# Weighing mutations in a minibinder against a VOC family protein

A loop methionine stands out at this site on a VOC family protein from Actinomycetes: in the starting model, side chains from two binder helices gather around it. The binder is a helical miniprotein of 94 residues.

Target sequence: MDITRDIYSVTVVVEDLDRALAFYRDVLGCEVRMDAEPFPGSRLVEVAPPGSAVGIALLTRDSGLPLGVRYWTDDAERAHQALREAGVEPHQEVLRLDGMPPMFTLDDSEGNTVILLERPRPESSAGDGS

Starting binder sequence: SKDDEFKALFPSEEAFEEGIRKAIDDMIDYASKLLKKIEKRFKERGLPEKRLKRIREIVKHFKEFLREIKALPEVPSVDLLINVFLHFLALEQN

This is the structural model for those sequences.
Amino acid sequence: MDITRDIYSVTVVVEDLDRALAFYRDVLGCEVRMDAEPFPGSRLVEVAPPGSAVGIALLTRDSGLPLGVRYWTDDAERAHQALREAGVEPHQEVLRLDGMPPMFTLDDSEGNTVILLERPRPESSAGDGS
Amino acid sequence: SKDDEFKALFPSEEAFEEGIRKAIDDMIDYASKLLKKIEKRFKERGLPEKRLKRIREIVKHFKEFLREIKALPEVPSVDLLINVFLHFLALEQN
């Protein structure tokens, strides 16, 4: 089993969200897919080229969100166990809520945050040993 | 889109929308449980009350935000909810 399968989104650290948003939208031609502020100082901005499956999260260092690459995994519990068997301790147990991808975080060898999210899959493929 | 991928897991758009609204309720409940866990950790480790007060404010704001978006006629995108959930992961490390 591969621990990672694909990339859900990447983060880009920015100093000025309005300036960065204008650059990605107006110079690079990205779509603005999300721009919300759940609380003061926590702005959630995502951009992407039209048609891209992968989004770009524009985050400041003080955003309160993990600053790292967000990977799809096929099975978060198995990935979590495989990492521990390899001597890598994830930051938390797999977080689960119905209707949301199970997820957890870890540090890579350089201290960068890695975020793993379980990709949804059709129910009929369960138990095939793939 | 990611919404389309998630919708495909449900028998109807109505079932998907109901699933999203339930996920919002579950996230509000989780936020409360997370705060209790953090409060216990702070007491056990003797961590600063000032920092805990700030965390309480953050959790309060997230719960208010989740209630606001639940009240809207359209369900929020899956991406928005994932990013709120990622915030909860970051809080858990306090």
């Amino acid at each position: 089993m591969d621990i990672t399968r694909d990339i859900y989104s990447v983060t880009v650290v920015v100093e000025d969200l309005d300036r960065a948003l204008a650059f990605y939208r107006d110079v690079l031609g990205c779509e603005v897919r999300m721009d919300a502020e759940p609380f003061p100082g926590s702005r959630l901005v995502e951009v992407a080229p039209p048609g891209s499956a992968v989004g770009i999260a524009l985050l400041t260092r003080d955003s309160g969100l993990p600053l790292g690459v967000r990977y799809w995994t096929d099975d978060a519990e198995r990935a979590h166990q495989a990492l521990r068997e390899a001597g890598v301790e994830p930051h938390q147990e797999v977080l689960r809520l119905d209707g949301m991808p199970p997820m957890f975080t870890l540090d890579d060898s350089e201290g960068n945050t890695v975020i793993l999210l379980e990709r949804p899959r059709p129910e009929s493929s369960a138990g095939d040993g793939s | 889109s990611k919404d389309d991928e998630f919708k495909a897991l449900f028998p109807s758009e109505e079932a998907f929308e109901e699933g999203i609204r339930k996920a919002i309720d579950d996230m509000i409940d989780y936020a409360s449980k997370l705060l209790k866990k953090i409060e216990k950790r702070f007491k056990e480790r003797g961590l600063p009350e000032k920092r805990l007060k700030r965390i309480r404010e953050i959790v309060k704001h997230f719960k208010e935000f989740l209630r606001e978006i639940k009240a809207l006629p359209e369900v929020p995108s899956v991406d928005l909810l994932i990013n709120v959930f990622l915030h909860f992961l970051a809080l858990e490390q306090n």

All structures here are models, and every effect on binding is a computed estimate that no experiment has tested. Each variant is made from the incumbent, the best design so far, beginning with the starting binder. Mutated positions always belong to the binder.

## 1. Positions 62, 80 and 83

With F to V at position 62, L to Y at position 80 and N to W at position 83, the predicted association with the target seems to deteriorate.

In binder helix 3, the smaller V62 keeps target F39 but lets go of target P38. In helix 4, Y80 rests against target M34 as the leucine does. Binder W83 reaches further than the asparagine, adding target L44, A57 and L65, but gives up a hydrogen bond to target R70. Neighboring binder L86 also loses R70, suggesting that the added bulk disturbs the fit, though no single mutation can be blamed. The starting binder remains the incumbent.

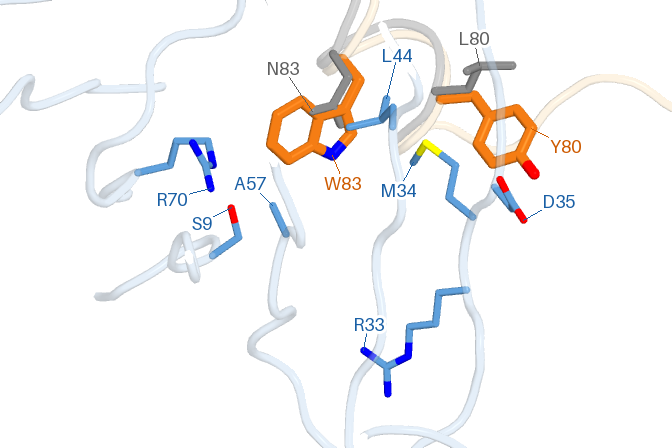
N to W at position 83 and L to Y at position 80, with old side chains gray, new ones orange, and target residues, including M34, L44 and R70, blue. Each close-up shows one of several predicted models, with close polar atoms joined by dashes; only those that persist from model to model count as bonds in the text.

## 2. Positions 27, 79 and 80

Introduced together, M to L at position 27, D to Y at position 79 and L to D at position 80 are a large setback for predicted binding.

Binder L27, in helix 2, firms up a marginal contact with target L97. Binder Y79 removes a negative charge near target E46, but trades a hydrogen bond to target Y8 for simple packing. Binder D80 only grazes target M34 and A36, where leucine lies against M34. A carboxylate is a poor partner for methionine, which may account for part of the loss. None of these mutations is kept.

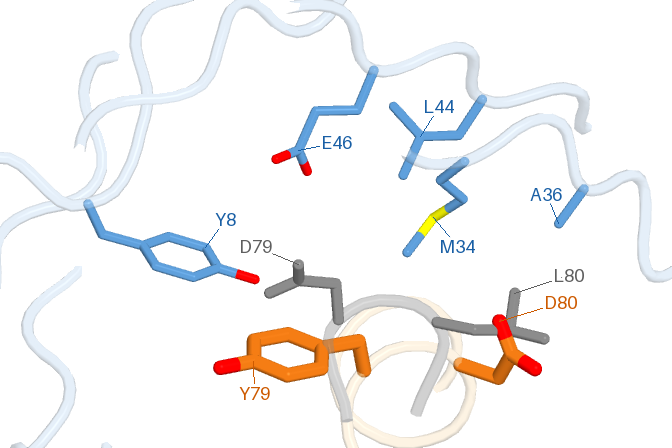
D to Y at position 79 and L to D at position 80, with target Y8, M34, A36 and E46.

## 3. Positions 5, 65 and 89

Upon mutation of E to D at position 5, F to W at position 65 and L to V at position 89, the complex is predicted to form about as readily.

The shorter D5, in binder helix 1, loses the salt bridge to target R119. Binder W65 preserves an aromatic contact with target P38. Binder L89 sits against target Q92, L95 and M103, whereas valine hardly reaches that surface. Either these lost contacts matter little or something compensates, perhaps the new contact between binder I82 and target L117. The incumbent stays.

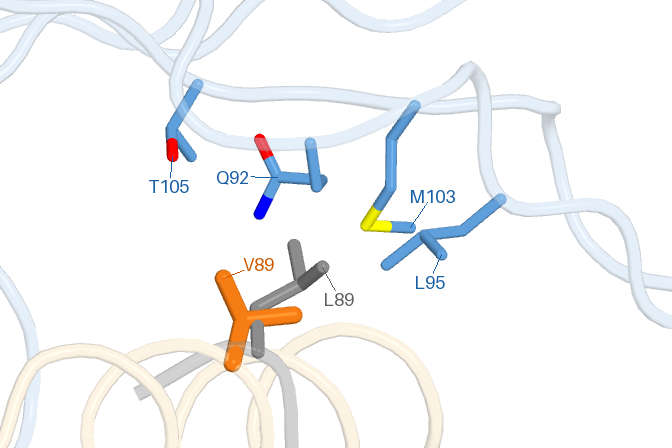
L to V at position 89, with target Q92, L95, M103 and T105.

## 4. Positions 61, 82 and 87

Here's the takeaway for H to V at position 61, I to H at position 82 and H to S at position 87: predicted binding deteriorates sharply.

In the incumbent, binder H61 meets target F39, binder I82 nestles among target Y8, M100 and P101, and binder H87 covers target G64 and L65. The variant cannot be placed reliably on the target, so there are no new contacts to interpret. A polar histidine in the largely nonpolar surroundings of position 82 is one plausible cause. The variant is set aside.

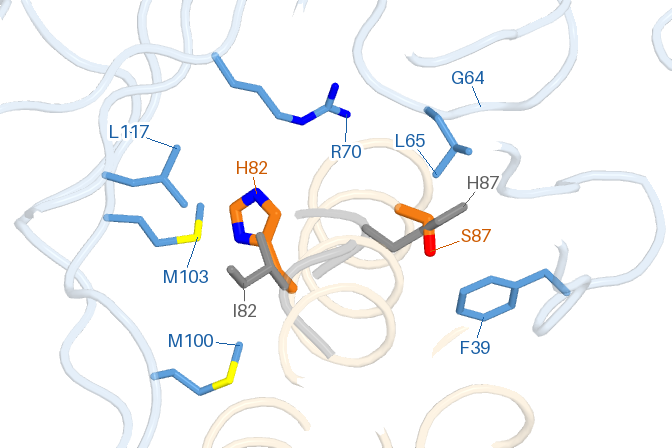
I to H at position 82 and H to S at position 87, with target G64, L65, M100 and L117.

## 5. Positions 27, 62 and 87

With M to I at position 27, F to V at position 62 and H to L at position 87, the modeled association seems to hold.

Binder I27 engages target M100, although binder Y30 loses target L95. Binder V62 retains both target P38 and F39 this time, so its contacts appear to depend on its neighbors. Binder L87 keeps target G64 and L65 and adds F39, suggesting that a nonpolar side chain of similar size can stand in for histidine. The incumbent is unchanged.

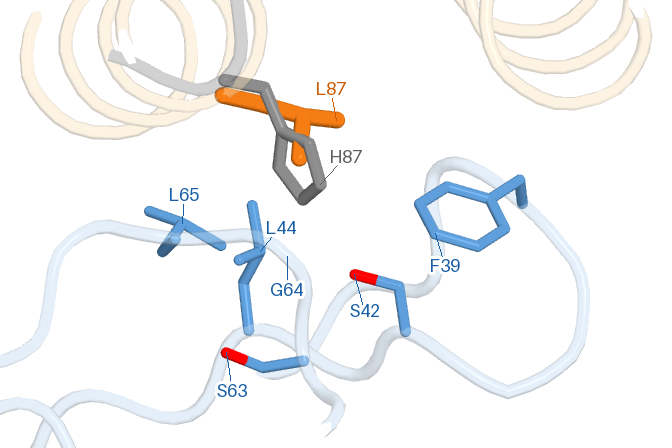
H to L at position 87, with target F39, G64 and L65.

## 6. Position 9

Introduced alone, L to A at position 9 is a roughly neutral change for predicted binding.

From a binder loop, L9 lies along target P120, R121 and P122, which alanine only brushes. Nearby contacts rearrange, with binder F6 reaching target W72. The leucine's packing near the end of the target chain therefore looks dispensable, but the incumbent keeps it.

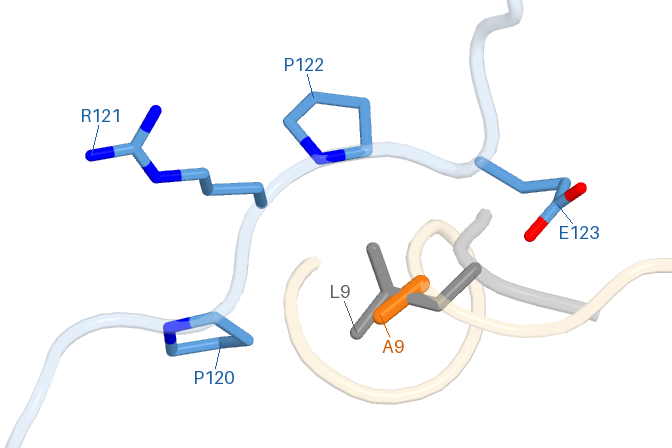
L to A at position 9, with target P120, R121, P122 and E123.

## 7. Position 6

Upon mutation of F to I at position 6, the complex is expected to form about as readily.

Both side chains reach from binder helix 1 to target P101 and P120. Aromatic rings often pair well with proline, but a branched hydrocarbon appears to serve equally here. The incumbent retains phenylalanine.

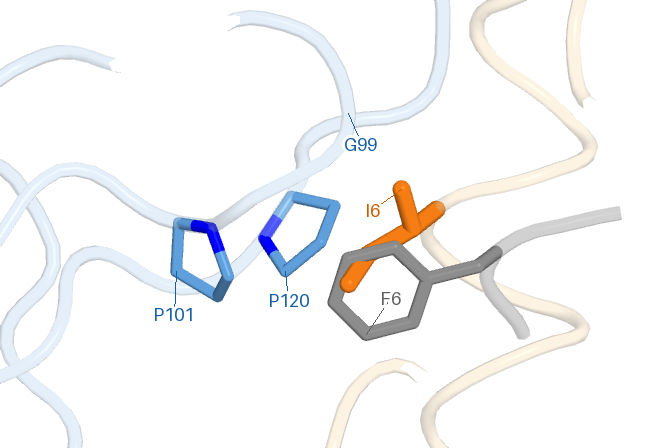
F to I at position 6, with target G99, P101 and P120.

## 8. Position 80

The takeaway for L to N at position 80 is that computed binding deteriorates.

Binder N80 still touches target M34, but offers a polar amide where leucine offers hydrocarbon. Elsewhere, binder F62 loses target P38 and binder L89 loses target M103. Tyrosine and aspartate at position 80 also appear in poorer variants, consistent with a preference for a medium-sized nonpolar side chain. Leucine stays.

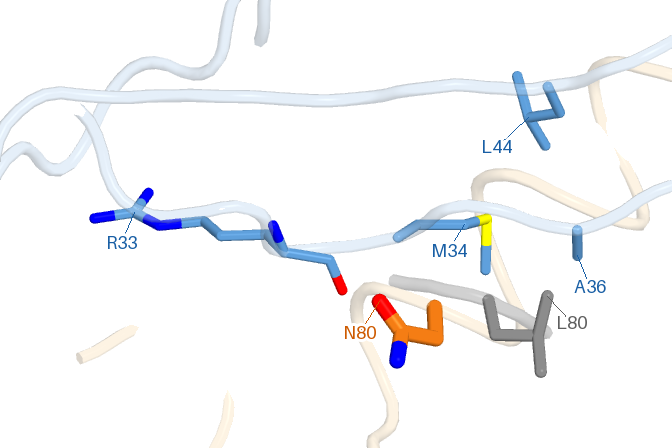
L to N at position 80, with target M34, A36 and L44.

## 9. Position 81

With L to Y at position 81, the modeled association seems to weaken.

Either residue in binder helix 4 leans on target M100. Binder L86 gains target L65 while binder E5 loses target P120, so the contacts give no clear explanation. The larger, stiffer ring may simply fit less comfortably beside the methionine. The mutation is dropped.

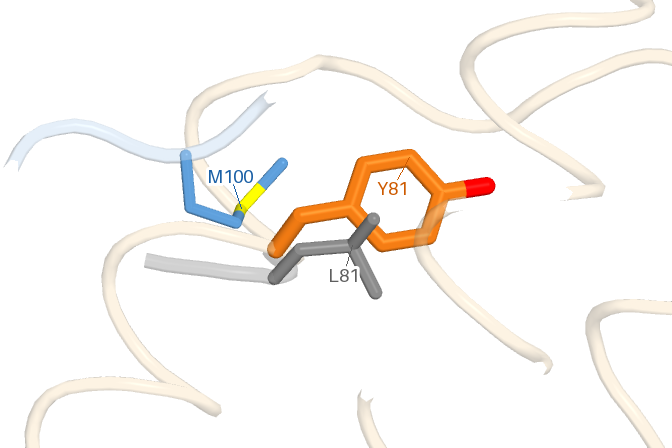
L to Y at position 81, with target M100.

## 10. Position 85

Introduced into this binder, F to P at position 85 is an improvement for predicted binding.

Binder F85 spreads across target L95, L97, M100 and M103, while the compact proline sits against L97 and M103. Other contacts shift: binder M27 gains target M100, binder I82 gains target L117, and binder H87 forms a hydrogen bond to the backbone of target G64. Some packing against target P38, F39 and P120 is lost.

Proline lacks a backbone amide hydrogen and usually strains or bends a helix. Here a bend, or the removal of a bulky ring, may let helix 4 settle differently on the target. This variant becomes the incumbent.

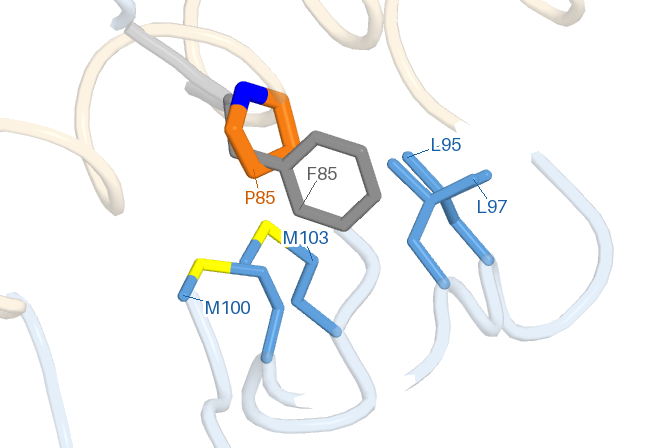
F to P at position 85, with target L95, L97, M100 and M103.

## 11. Positions 65, 83 and 87

Upon mutation of F to V at position 65, N to M at position 83 and H to N at position 87, the complex is predicted to form far less readily.

Binder V65 touches target F39 as well as P38. Binder N83 now lies against target L44, and methionine extends this to L65 and R70. Binder N87, however, keeps only target L65, losing both the packing and the hydrogen bond at G64. The hydrogen bond from binder Q93 to target H91 also disappears.

As with tryptophan at position 83, binder L86 loses target R70. Crowding and lost hydrogen bonds may outweigh the added packing, but the causes cannot be separated. The incumbent stands.

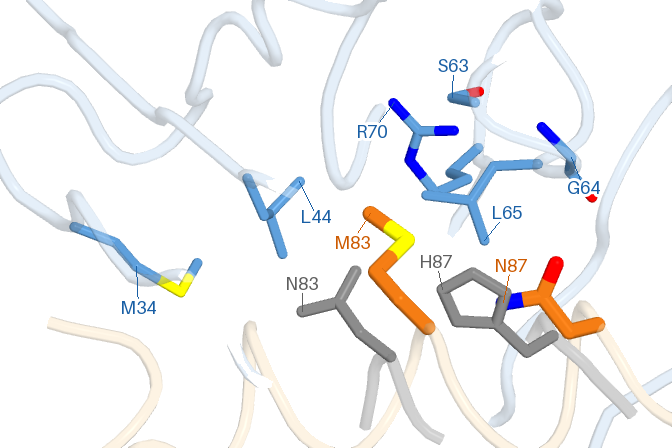
N to M at position 83 and H to N at position 87, with target L44, G64, L65 and R70.

## 12. Position 2

Here's the takeaway for K to V at position 2: predicted binding improves.

At the start of binder helix 1, lysine contacts target Y8. Valine contacts both Y8 and target W72, and its compact, uncharged side chain probably suits these aromatic rings better. Binder D79 also gains target M34, while binder I82 loses target L117. V2 joins P85 in the new incumbent.

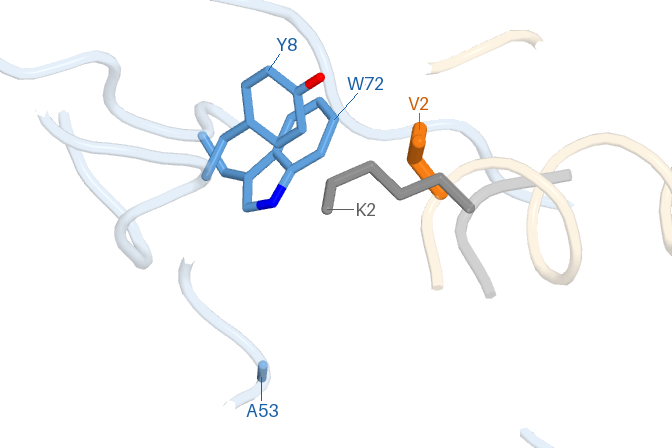
K to V at position 2, with target Y8, A53 and W72.

## 13. Position 86

With L to I at position 86, the computed association seems to hold.

In binder helix 4, isoleucine keeps the leucine's contacts with target R70 and M103 and adds L65 and P66. Binder N83 also regains its hydrogen bond to target R70. These additions bring no clear benefit, a reminder that more contact need not mean stronger predicted binding. The incumbent keeps leucine.

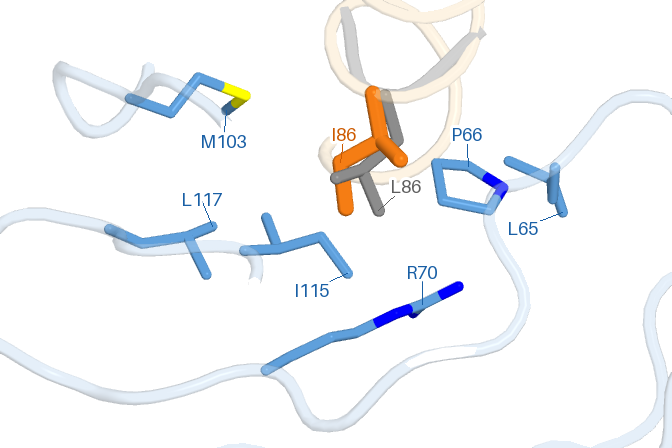
L to I at position 86, with target L65, P66, R70 and M103.

## 14. Positions 65, 89 and 92

Introduced together, F to L at position 65, L to H at position 89 and E to H at position 92 are a major setback for modeled binding.

In this incumbent, binder L89 fits against target Q92, L95, M103, F104 and T105. Histidine touches only Q92, to which it forms a hydrogen bond. Binder H92 loses the glutamate's contact with target Q92, and binder L65 leaves target P38 and merely skims F39. Uncovering the largely nonpolar patch beneath position 89 is a likely contributor, though it is not tested alone. Nothing is carried forward from this variant.

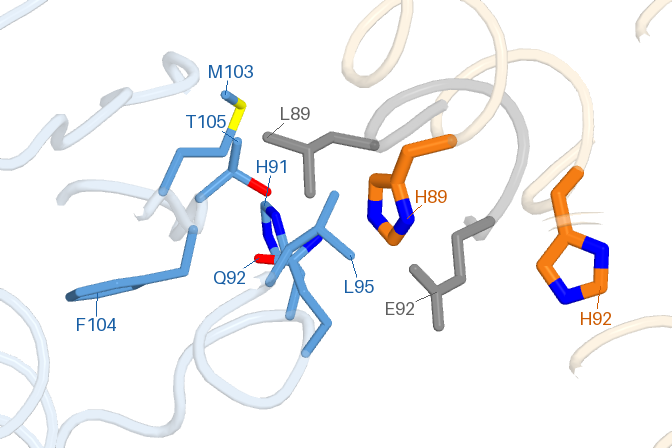
L to H at position 89 and E to H at position 92, with target Q92, L95, M103, F104 and T105.

## 15. Positions 10, 62 and 68

Upon mutation of F to Y at position 10, F to I at position 62 and E to R at position 68, the complex is expected to form more readily.

Neither binder F10 nor E68 has a lasting target contact. Y10, in a binder loop, just reaches target G99, while R68, in helix 3, donates a hydrogen bond to the backbone of target P38. Binder I62 preserves the contact with target F39, and binder F88 gains target L95. The arginine's long reach is an appealing explanation, but the credit belongs to the set. All three mutations enter the incumbent.

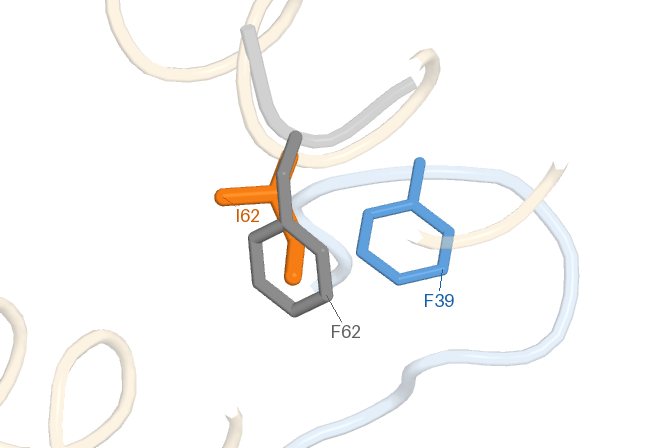
F to I at position 62, with target F39.

## 16. Position 62

For I to K at position 62, the takeaway is that predicted binding deteriorates.

Lysine still lies against target F39, but binder H61 loses that ring and binder R68 loses its hydrogen bond to target P38. New contacts, including those from binder F65 to target F39 and P40, apparently do not compensate. A flexible, charged side chain may unsettle the way helix 3 meets this nonpolar loop. Isoleucine stays.

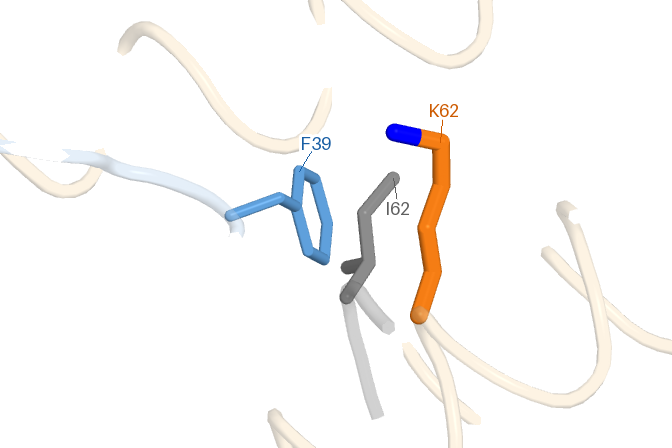
I to K at position 62, with target F39.

## The final design and what the target favors

The best design overall is variant 15, which has a confidently modeled interface and is predicted to bind far better than the start. It carries K to V at position 2, F to Y at position 10, F to I at position 62, E to R at position 68 and F to P at position 85.

Final binder sequence: SVDDEFKALYPSEEAFEEGIRKAIDDMIDYASKLLKKIEKRFKERGLPEKRLKRIREIVKHIKEFLRRIKALPEVPSVDLLINVPLHFLALEQN

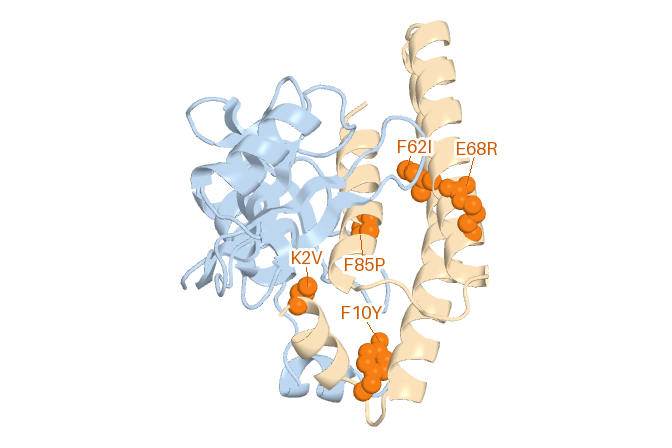
The final complex, with the target pale blue, the binder pale orange, and side chains that differ from the start as orange spheres.

Binder helix 4 carries most of the modeled interface. The predictions favor leucine at position 80 against target M34, leucine at 81 against target M100, and proline over phenylalanine at 85, beside target M100 and M103. Position 86 accepts leucine or isoleucine. Combined mutations suggest, less firmly, keeping aliphatic side chains at 82 and 89, aspartate at 79 for its hydrogen bond to target Y8, a small asparagine at 83, and histidine or leucine at 87.

Around this core, the predictions favor valine at position 2 against target Y8 and W72. The target loop bearing P38 and F39 appears best served by a nonpolar residue at 62 and an aromatic one at 65, with arginine at 68 favored in company with binder Y10 and I62. Positions 6 and 9 tolerate smaller nonpolar residues.

The models argue against polar or charged replacements at 62 and 80 and against tyrosine at 81. More tentatively, they disfavor histidine at 82 or 89, extra bulk at 83, and short polar side chains at 87.